Mutating a minibinder against a putative pre-16S rRNA nuclease

Our target is a putative pre-16S rRNA nuclease from bacteria: MPCRKLGGGILPGDHRRKGSMGRVMGLDVGTKTIGIAISDPDQRLASPIQTLSRRSVRIDTARLQALADERGIAAVVVGMPFELDGSEGRSARLARQVGEALGELTGLPIRYVDERYSSVEAERQLIAVDMSRRRRRQVIDQAAAVLILQSYLDYPEIADGV

We start from this 71-residue helical minibinder: MSRRRRRSKEAARFAARPVAKYERVLRTSKDREQVKGARVVLRYIYFKYARLFRRFGYHKILKRLKRYINQ

Predicted starting complex, target first:
């Protein structure tokens, strides 16, 4: 392989998906909050990071950009809460809106994951126990983002259809 | 079997898969933030999926997850 060709071809092989190149950020986009998780640089474990209170798409994506820069994020995964028939309802459109705006702002690759693994009817009977309802809600939002991200890290074909 | 039941069965299966991974983080990680995060995730899995785990036969995982509800 000529040196000139090698110098012109920066091309890594394929499996950048294994994530030796940076962290992945996972998002659970809601109407009032965005739950955020990030992975380690080797893309093996998703961890909860924080929950943002929604302001506007512009403000939210600027805050997500700042976090992505700070943490060295190389890609973003957004959960898509499709309707049961597979169509995009209001929640799915909100998630796509944030993902598209973030991709335009940052240039980062944005992947969308069907939330079937994280979108299940909640058990109401466990909700009404404690006055720490606010604290539990913040934890729940972050954990949802973790499951979205961890599902992608473990089974990337969920986004790609492999 | 309906699409809803099939999806619920898949949800239970995939929610059960990361349990062992986060349990291992609790046992072996020296990173306090990872340990704290793993506990959060395990509690969330319990609260959100306990009924599905009962419905689809994940009783051993359900029993293990109960350990993390009260700390």
């Amino acid at each position: 392989m000529p040196c000139r060709k090698l110098g012109g071809g920066i091309l890594p092989g394929d499996h950048r998906r294994k994530g030796s190149m940076g962290r992945v950020m996972g998002l659970d986009v809601g109407t009032k909050t965005i739950g955020i998780a990030i992975s380690d640089p080797d893309q093996r474990l998703a961890s909860p990071i924080q929950t943002l209170s929604r302001r506007s798409v512009r403000i939210d994506t600027a805050r997500l950009q700042a976090l992505a820069d700070e943490r060295g994020i190389a890609a973003v995964v957004v959960g898509m809460p499709f309707e049961l028939d597979g169509s995009e309802g209001r929640s799915a459109r909100l998630a796509r809106q944030v993902g598209e705006a973030l991709g335009e702002l940052t240039g980062l690759p944005i992947r969308y994951v069907d939330e079937r693994y994280s979108s299940v009817e909640a058990e109401r009977q466990l909700i009404a126990v404690d006055m720490s309802r606010r604290r539990r809600r913040q934890v729940i939002d972050q954990a949802a983002a973790v499951l979205i991200l961890q599902s992608y890290l473990d089974y990337p074909e969920i986004a790609d259809g492999v | 079997m309906s699409r809803r039941r099939r999806r619920s069965k898949e949800a239970a299966r995939f929610a059960a898969r990361p349990v062992a991974k986060y349990e291992r983080v609790l046992r072996t990680s020296k990173d306090r933030e990872q340990v704290k995060g793993a506990r959060v995730v395990l509690r969330y899995i319990y609260f959100k999926y306990a009924r599905l785990f009962r419905r689809f036969g994940y009783h051993k995982i359900l029993k293990r997850l109960k350990r993390y509800i009260n700390q």

Two binder helices cover the site. On the first, Lys21, Tyr22 and Val25 gather around the target's loop residue Leu45, while Phe14 and Arg17 meet its Tyr155. On the second, Val40, Val41, Tyr44 and Ile45 lie along a hydrophobic face of a target helix, from Val139 to Leu147. All the structures and binding outcomes here are computed, not measured.

Trial 1 is Y22M+Y49V. Binder Tyr22 rests against the target's Leu45 and hydrogen-bonds to its Gln150 and Ala46 backbone; binder Tyr49 only grazes target residues 118 to 120 and Leu147. Predicted affinity falls. The variant cannot be placed reliably, so we have no contacts to explain why.

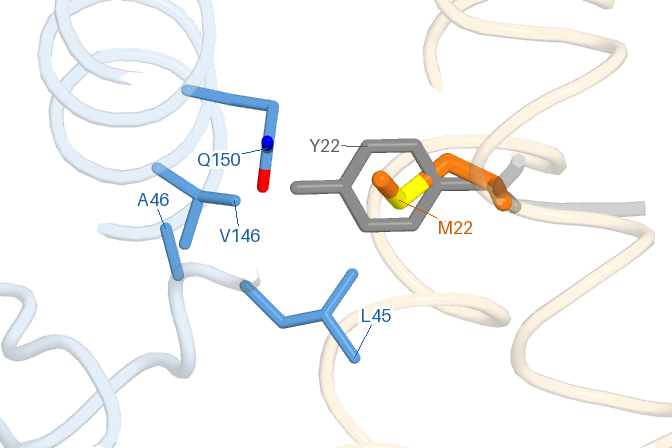
Y22M, with the old side chain gray, the new one orange, and target residues Leu45, Ala46, Val146 and Gln150 blue. Throughout, dashed lines are the polar contacts of just the one model drawn; the text goes by what most predictions agree on, which may be fewer bonds.

Trial 2, again from the starting design, is R4K+R17K+Y49F. Binder Arg4 brushes target Leu84, and binder Arg17 hydrogen-bonds to target Tyr155. Predicted binding is about the same. Lys17 stays against Tyr155 without the hydrogen bond, and Phe49 meets target Ser118, so that bond seems dispensable.

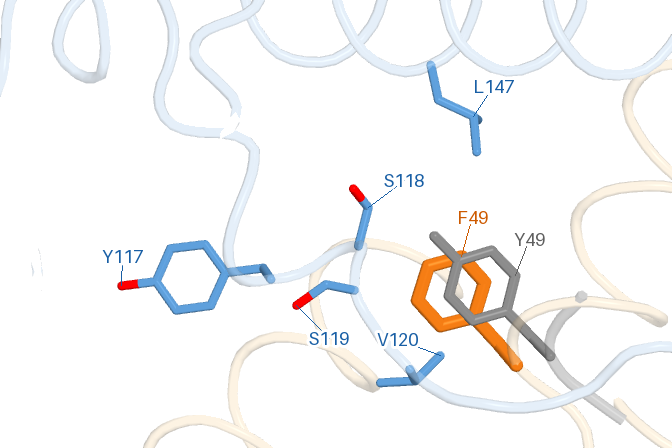
Y49F beside target Tyr117, Ser118, Val120 and Leu147.

Trial 3, Y22M+Y49W, replaces the binder tyrosines beside target Leu45 and Ser118. The result is a poorer predicted binder, with no dependable placement. Y22M is shared with trial 1 and becomes our suspect, though it is not tested alone.

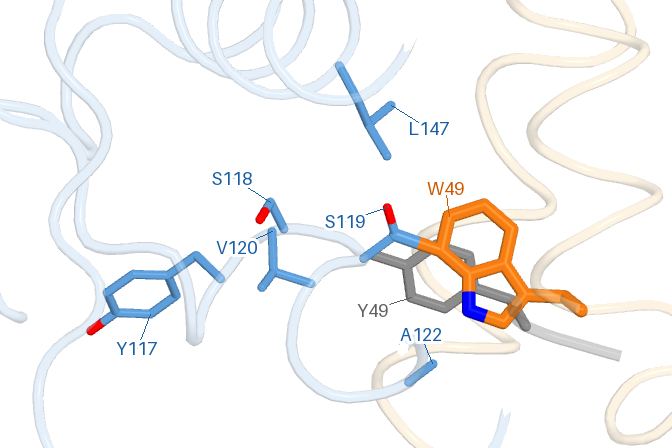
Y49W among target Tyr117, Ser118, Val120 and Leu147.

Trial 4 is V40A+K48N. The binder's Val40 and Lys48 contact target Val139 and Val120, respectively. Predicted affinity hardly moves. Ala40 finds target Ile140, Asn48 skims target Glu123, and binder Tyr22 gains target Val146, perhaps offsetting the lost contacts.

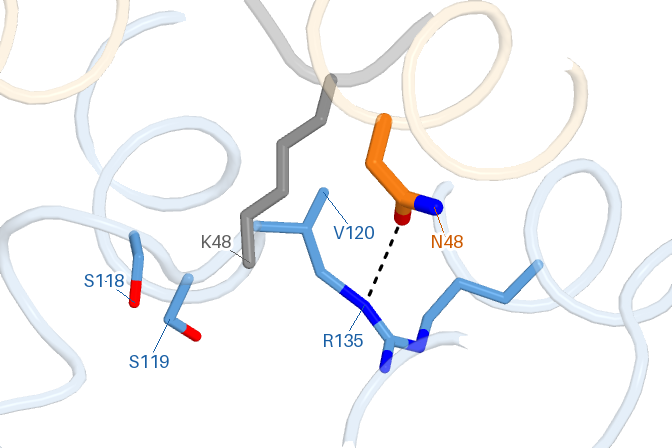
K48N near target Ser118, Ser119, Val120 and Arg135.

Trial 5 combines R4K+K21R+Y22N. Binder Lys21, like Tyr22, touches the target's Leu45; it also forms a salt bridge with its Asp154 and hydrogen-bonds to its Arg44 backbone. This variant is predicted to bind more weakly. Its position is uncertain, but since the other two mutations conserve charge, losing the aromatic ring is the likeliest cause.

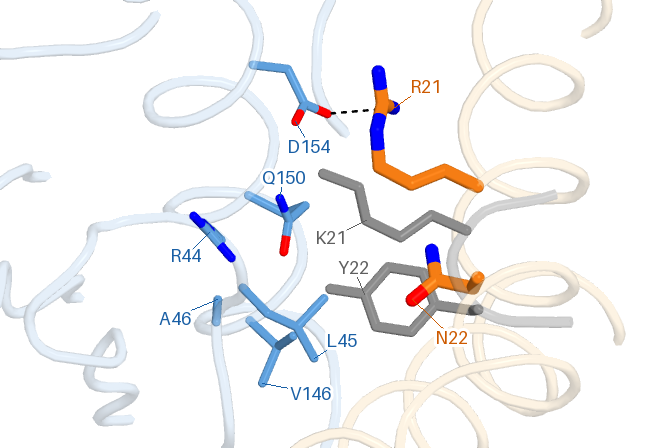
K21R+Y22N with target Arg44, Leu45, Gln150 and Asp154.

Trial 6 is K21R+Q34H+R51P. Binder Lys21 and Gln34 both contact target Leu45, and binder Arg51 just reaches target Gln125. Predicted binding holds steady. Arg21 keeps the lysine's interactions and adds target Gln150, His34 keeps Leu45, and Pro51 makes no lasting contact. The interface apparently changes little, and the starting design remains the running best.

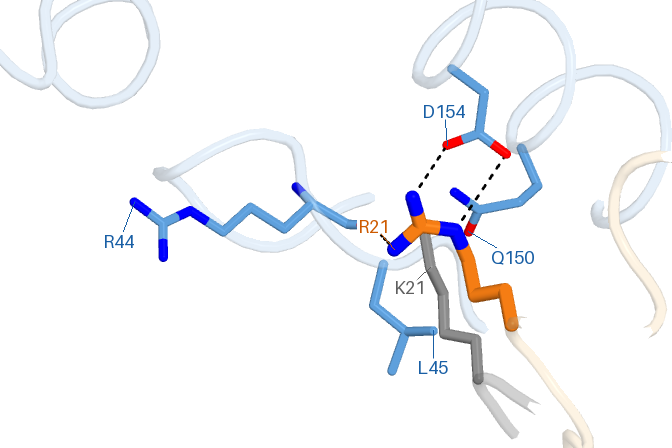
K21R facing target Arg44, Leu45, Gln150 and Asp154.

Trial 7 is Y44E+F47W+Y49L. Binder Tyr44 lies across target Ile140, Ala143, Ala144 and Leu147, while binder Phe47 touches target Leu126. These mutations are predicted to diminish binding. No reliable complex emerges; plausibly, a charged glutamate is costly to bury on that hydrophobic patch.

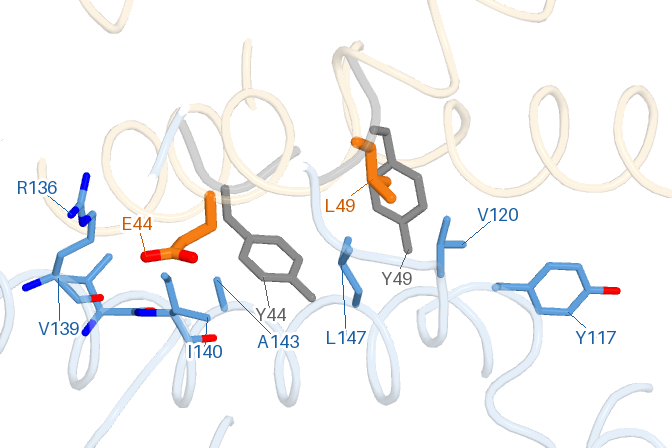
Y44E+Y49L, overlaid on the earlier design's pose, with target Val120, Ile140, Ala143 and Leu147.

Trial 8 is P18N+V40M. Binder Pro18 grazes target Leu147, and binder Val40 sits against target Val139. Predicted affinity rises sharply, and both mutations enter the running best. Asn18 now rests on Leu147, and Met40 spans target Pro48 and Val139. Binder Phe14 trades target Tyr155 for Ser151, binder Lys21 loses its bond to target Arg44 but gains Gln150, and binder Tyr22 adds target Val146. The longer methionine may fill a gap, and removing proline may relax the first helix; we cannot divide the credit.

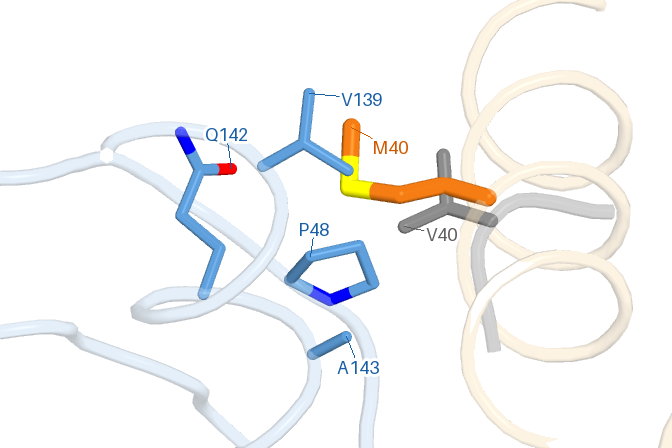
V40M beside target Pro48, Val139, Gln142 and Ala143.

Trial 9 is A11D+Y49M. In the running best, Ala11 touches target Val120, and Tyr49 hydrogen-bonds to the target's Ser118 backbone. We get a much poorer predicted binder. It shifts on the target, with Asp11 only brushing target Arg116 and Tyr117 and Met49 holding no stable contact. Either lost interaction could be responsible.

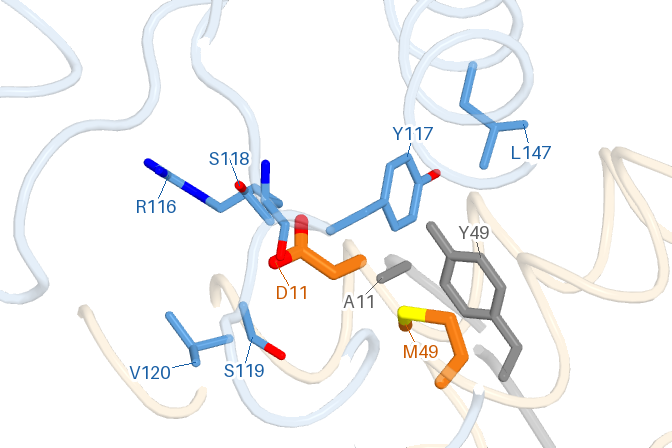
A11D+Y49M with target Arg116, Tyr117, Ser118 and Val120.

Trial 10 is Y22F+M40L+R43K. Binder Tyr22 hydrogen-bonds to target Ala46 and Gln150, Met40 spans target Pro48 and Val139, and Arg43 touches target Met131. Predicted affinity is essentially unchanged, so the running best stands. Phe22 loses the hydrogen bonds but keeps target Leu45 and Val146, Leu40 keeps methionine's partners and adds target Ala143, and Lys43 disengages. Set beside the methionine and asparagine variants, this suggests that the ring at 22 matters more than its hydroxyl.

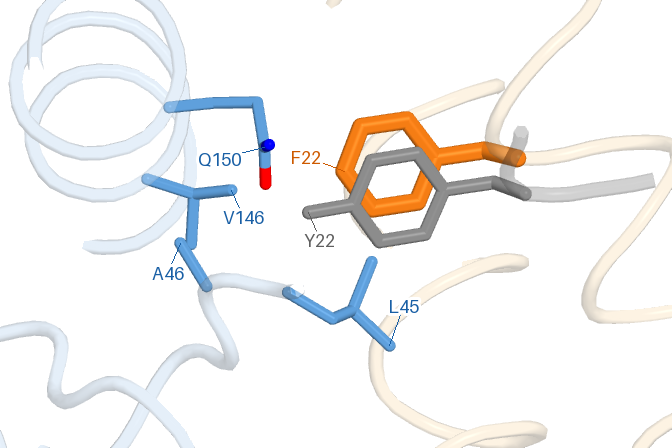
Y22F against target Leu45, Ala46, Val146 and Gln150.

Trial 11 is V41I+K48E+Y49W. The binder's Val41 contacts target Val146, its Lys48 meets target Ser119 and Ala122, and its Tyr49 bonds to target Ser118. The variant is predicted to bind more weakly. Ile41 adds target Ala143, but Trp49 exchanges the hydrogen bond for contact with target Leu147, and binder Tyr22 loses Val146. Glu48 sits loosely near target Glu123, where like charges may repel.

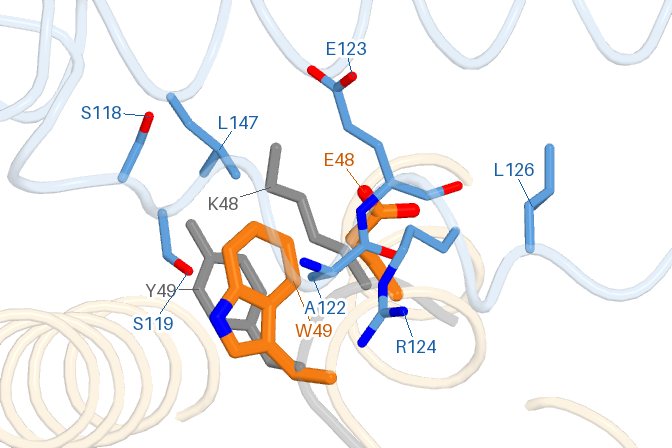
K48E+Y49W near target Ser118, Ala122, Glu123 and Leu147.

Trial 12 is A11Q+K21R+F47R. The binder's Ala11 touches target Val120, its Lys21 pairs with target Asp154, and its Phe47 now meets target Ala128. This design is predicted to bind far more tightly and becomes the running best. Gln11 hydrogen-bonds to the target's Arg116 backbone and lies against its Tyr117, while binder Arg17 gains a salt bridge to Asp154. Arg21 keeps the lysine's partners, and Arg47 merely skims target Gln125 and Met131. The new polar contacts are a plausible explanation, although no mutation is isolated.

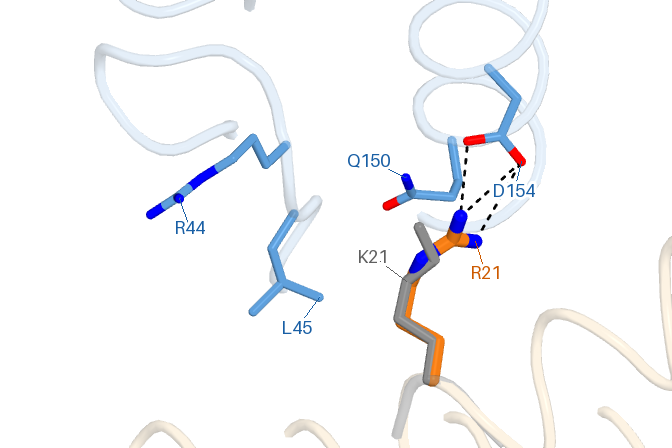
K21R alongside target Arg44, Leu45, Gln150 and Asp154.

Trial 13 is G37A+Y44F+I45E. Binder Gly37 grazes target Pro48, and binder Tyr44 and Ile45 both press against target Leu147. Predicted affinity falls steeply, leaving no trustworthy placement. A charge beside Leu147 is the natural suspect, but the added methyl at 37 or the missing hydroxyl at 44 could contribute.

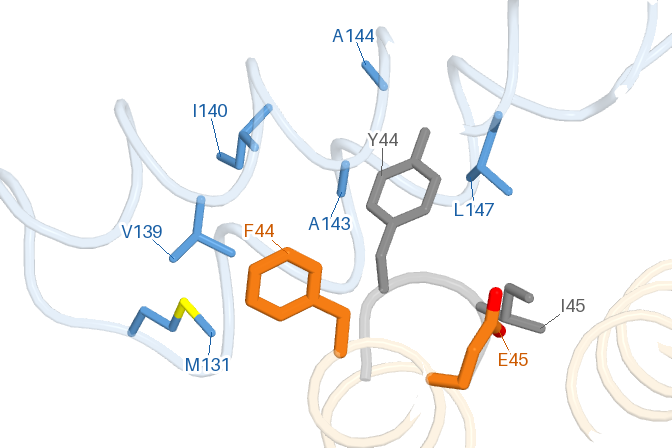
Y44F+I45E with target Ile140, Ala143, Ala144 and Leu147.

Trial 14 is R21Y+V25A+R47T. Binder Arg21 and Val25 both contact target Leu45, with Arg21 also bridging to target Asp154; binder Arg47 is only lightly engaged. The combination is predicted to diminish binding greatly. Without a reliable structure, we can only infer that losing the salt bridge and shrinking the cover over Leu45 are costly.

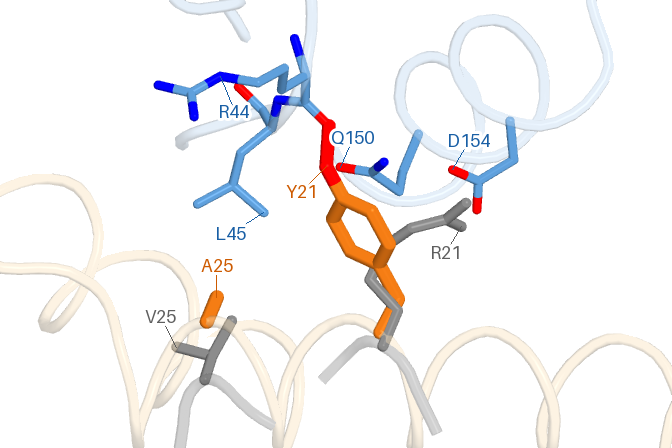
R21Y+V25A around target Arg44, Leu45, Gln150 and Asp154.

Trial 15 is E10R+K30G+K48Q. The binder's Glu10 brushes target Tyr117, its loop residue Lys30 has no regular partner, and its Lys48 now touches target Val120 and hydrogen-bonds to the target's Ser118 backbone. Predicted binding stays level, and nothing is carried forward. Arg10 and Gly30 make no lasting contact and Gln48 only faint ones, so position 48 again seems to tolerate a neutral amide.

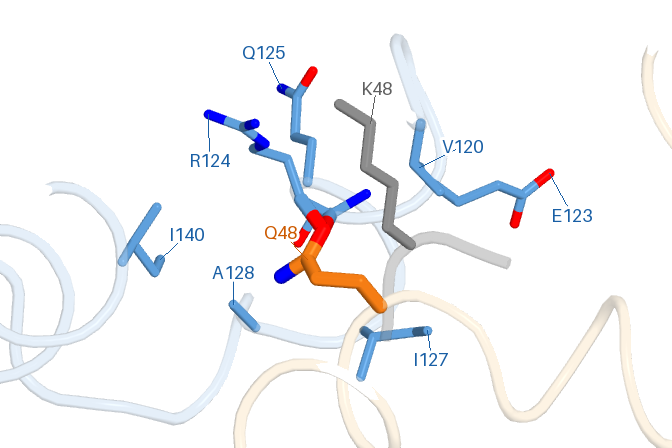
K48Q near target Val120, Glu123 and Ile140.

Trial 16 is E10R+Y68F. Binder Glu10 just reaches target Tyr117, while Tyr68, on the binder's third helix, has no consistent target contact. We see no appreciable change in predicted affinity. Arg10 likewise grazes Tyr117 and Phe68 remains unengaged, as we would expect of peripheral positions.

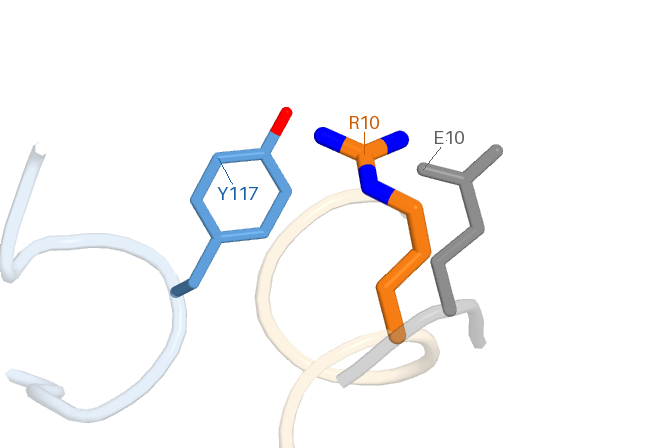
E10R beside target Tyr117.

The overall best is therefore the design from trial 12, carrying A11Q+P18N+K21R+V40M+F47R, a far better predicted binder than the start: MSRRRRRSKEQARFAARNVARYERVLRTSKDREQVKGARMVLRYIYRKYARLFRRFGYHKILKRLKRYINQ

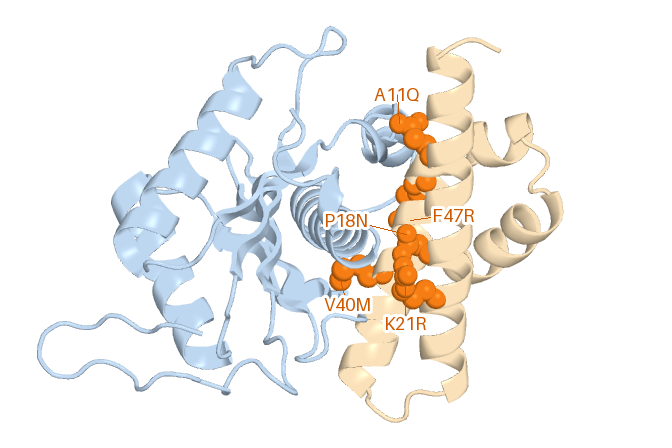
The whole final complex, with the target pale blue, the binder pale orange, and side chains that differ from the start as orange spheres.

So what does this target want? The predictions favor hydrophobic cover for its helix, supplied by binder Val41, Tyr44 and Ile45, with methionine or leucine at 40 reaching target Pro48. Around target Leu45, they favor an aromatic ring at binder position 22, supported by Val25, and lysine or arginine at 21 to pair with target Asp154.

The two large predicted gains come with asparagine replacing proline at binder position 18 and with glutamine at 11 reaching the target backbone, each alongside other mutations. Binder Phe14, Arg17, Gln34, Lys48 and Tyr49 complete the modelled interface, while positions 10, 30 and 68 appear permissive.

The predictions argue against removing the ring at 22 or the positive charge at 21, and against acidic side chains at binder positions 11, 44, 45 and 48. Each warning is inferred from mutations made in combination.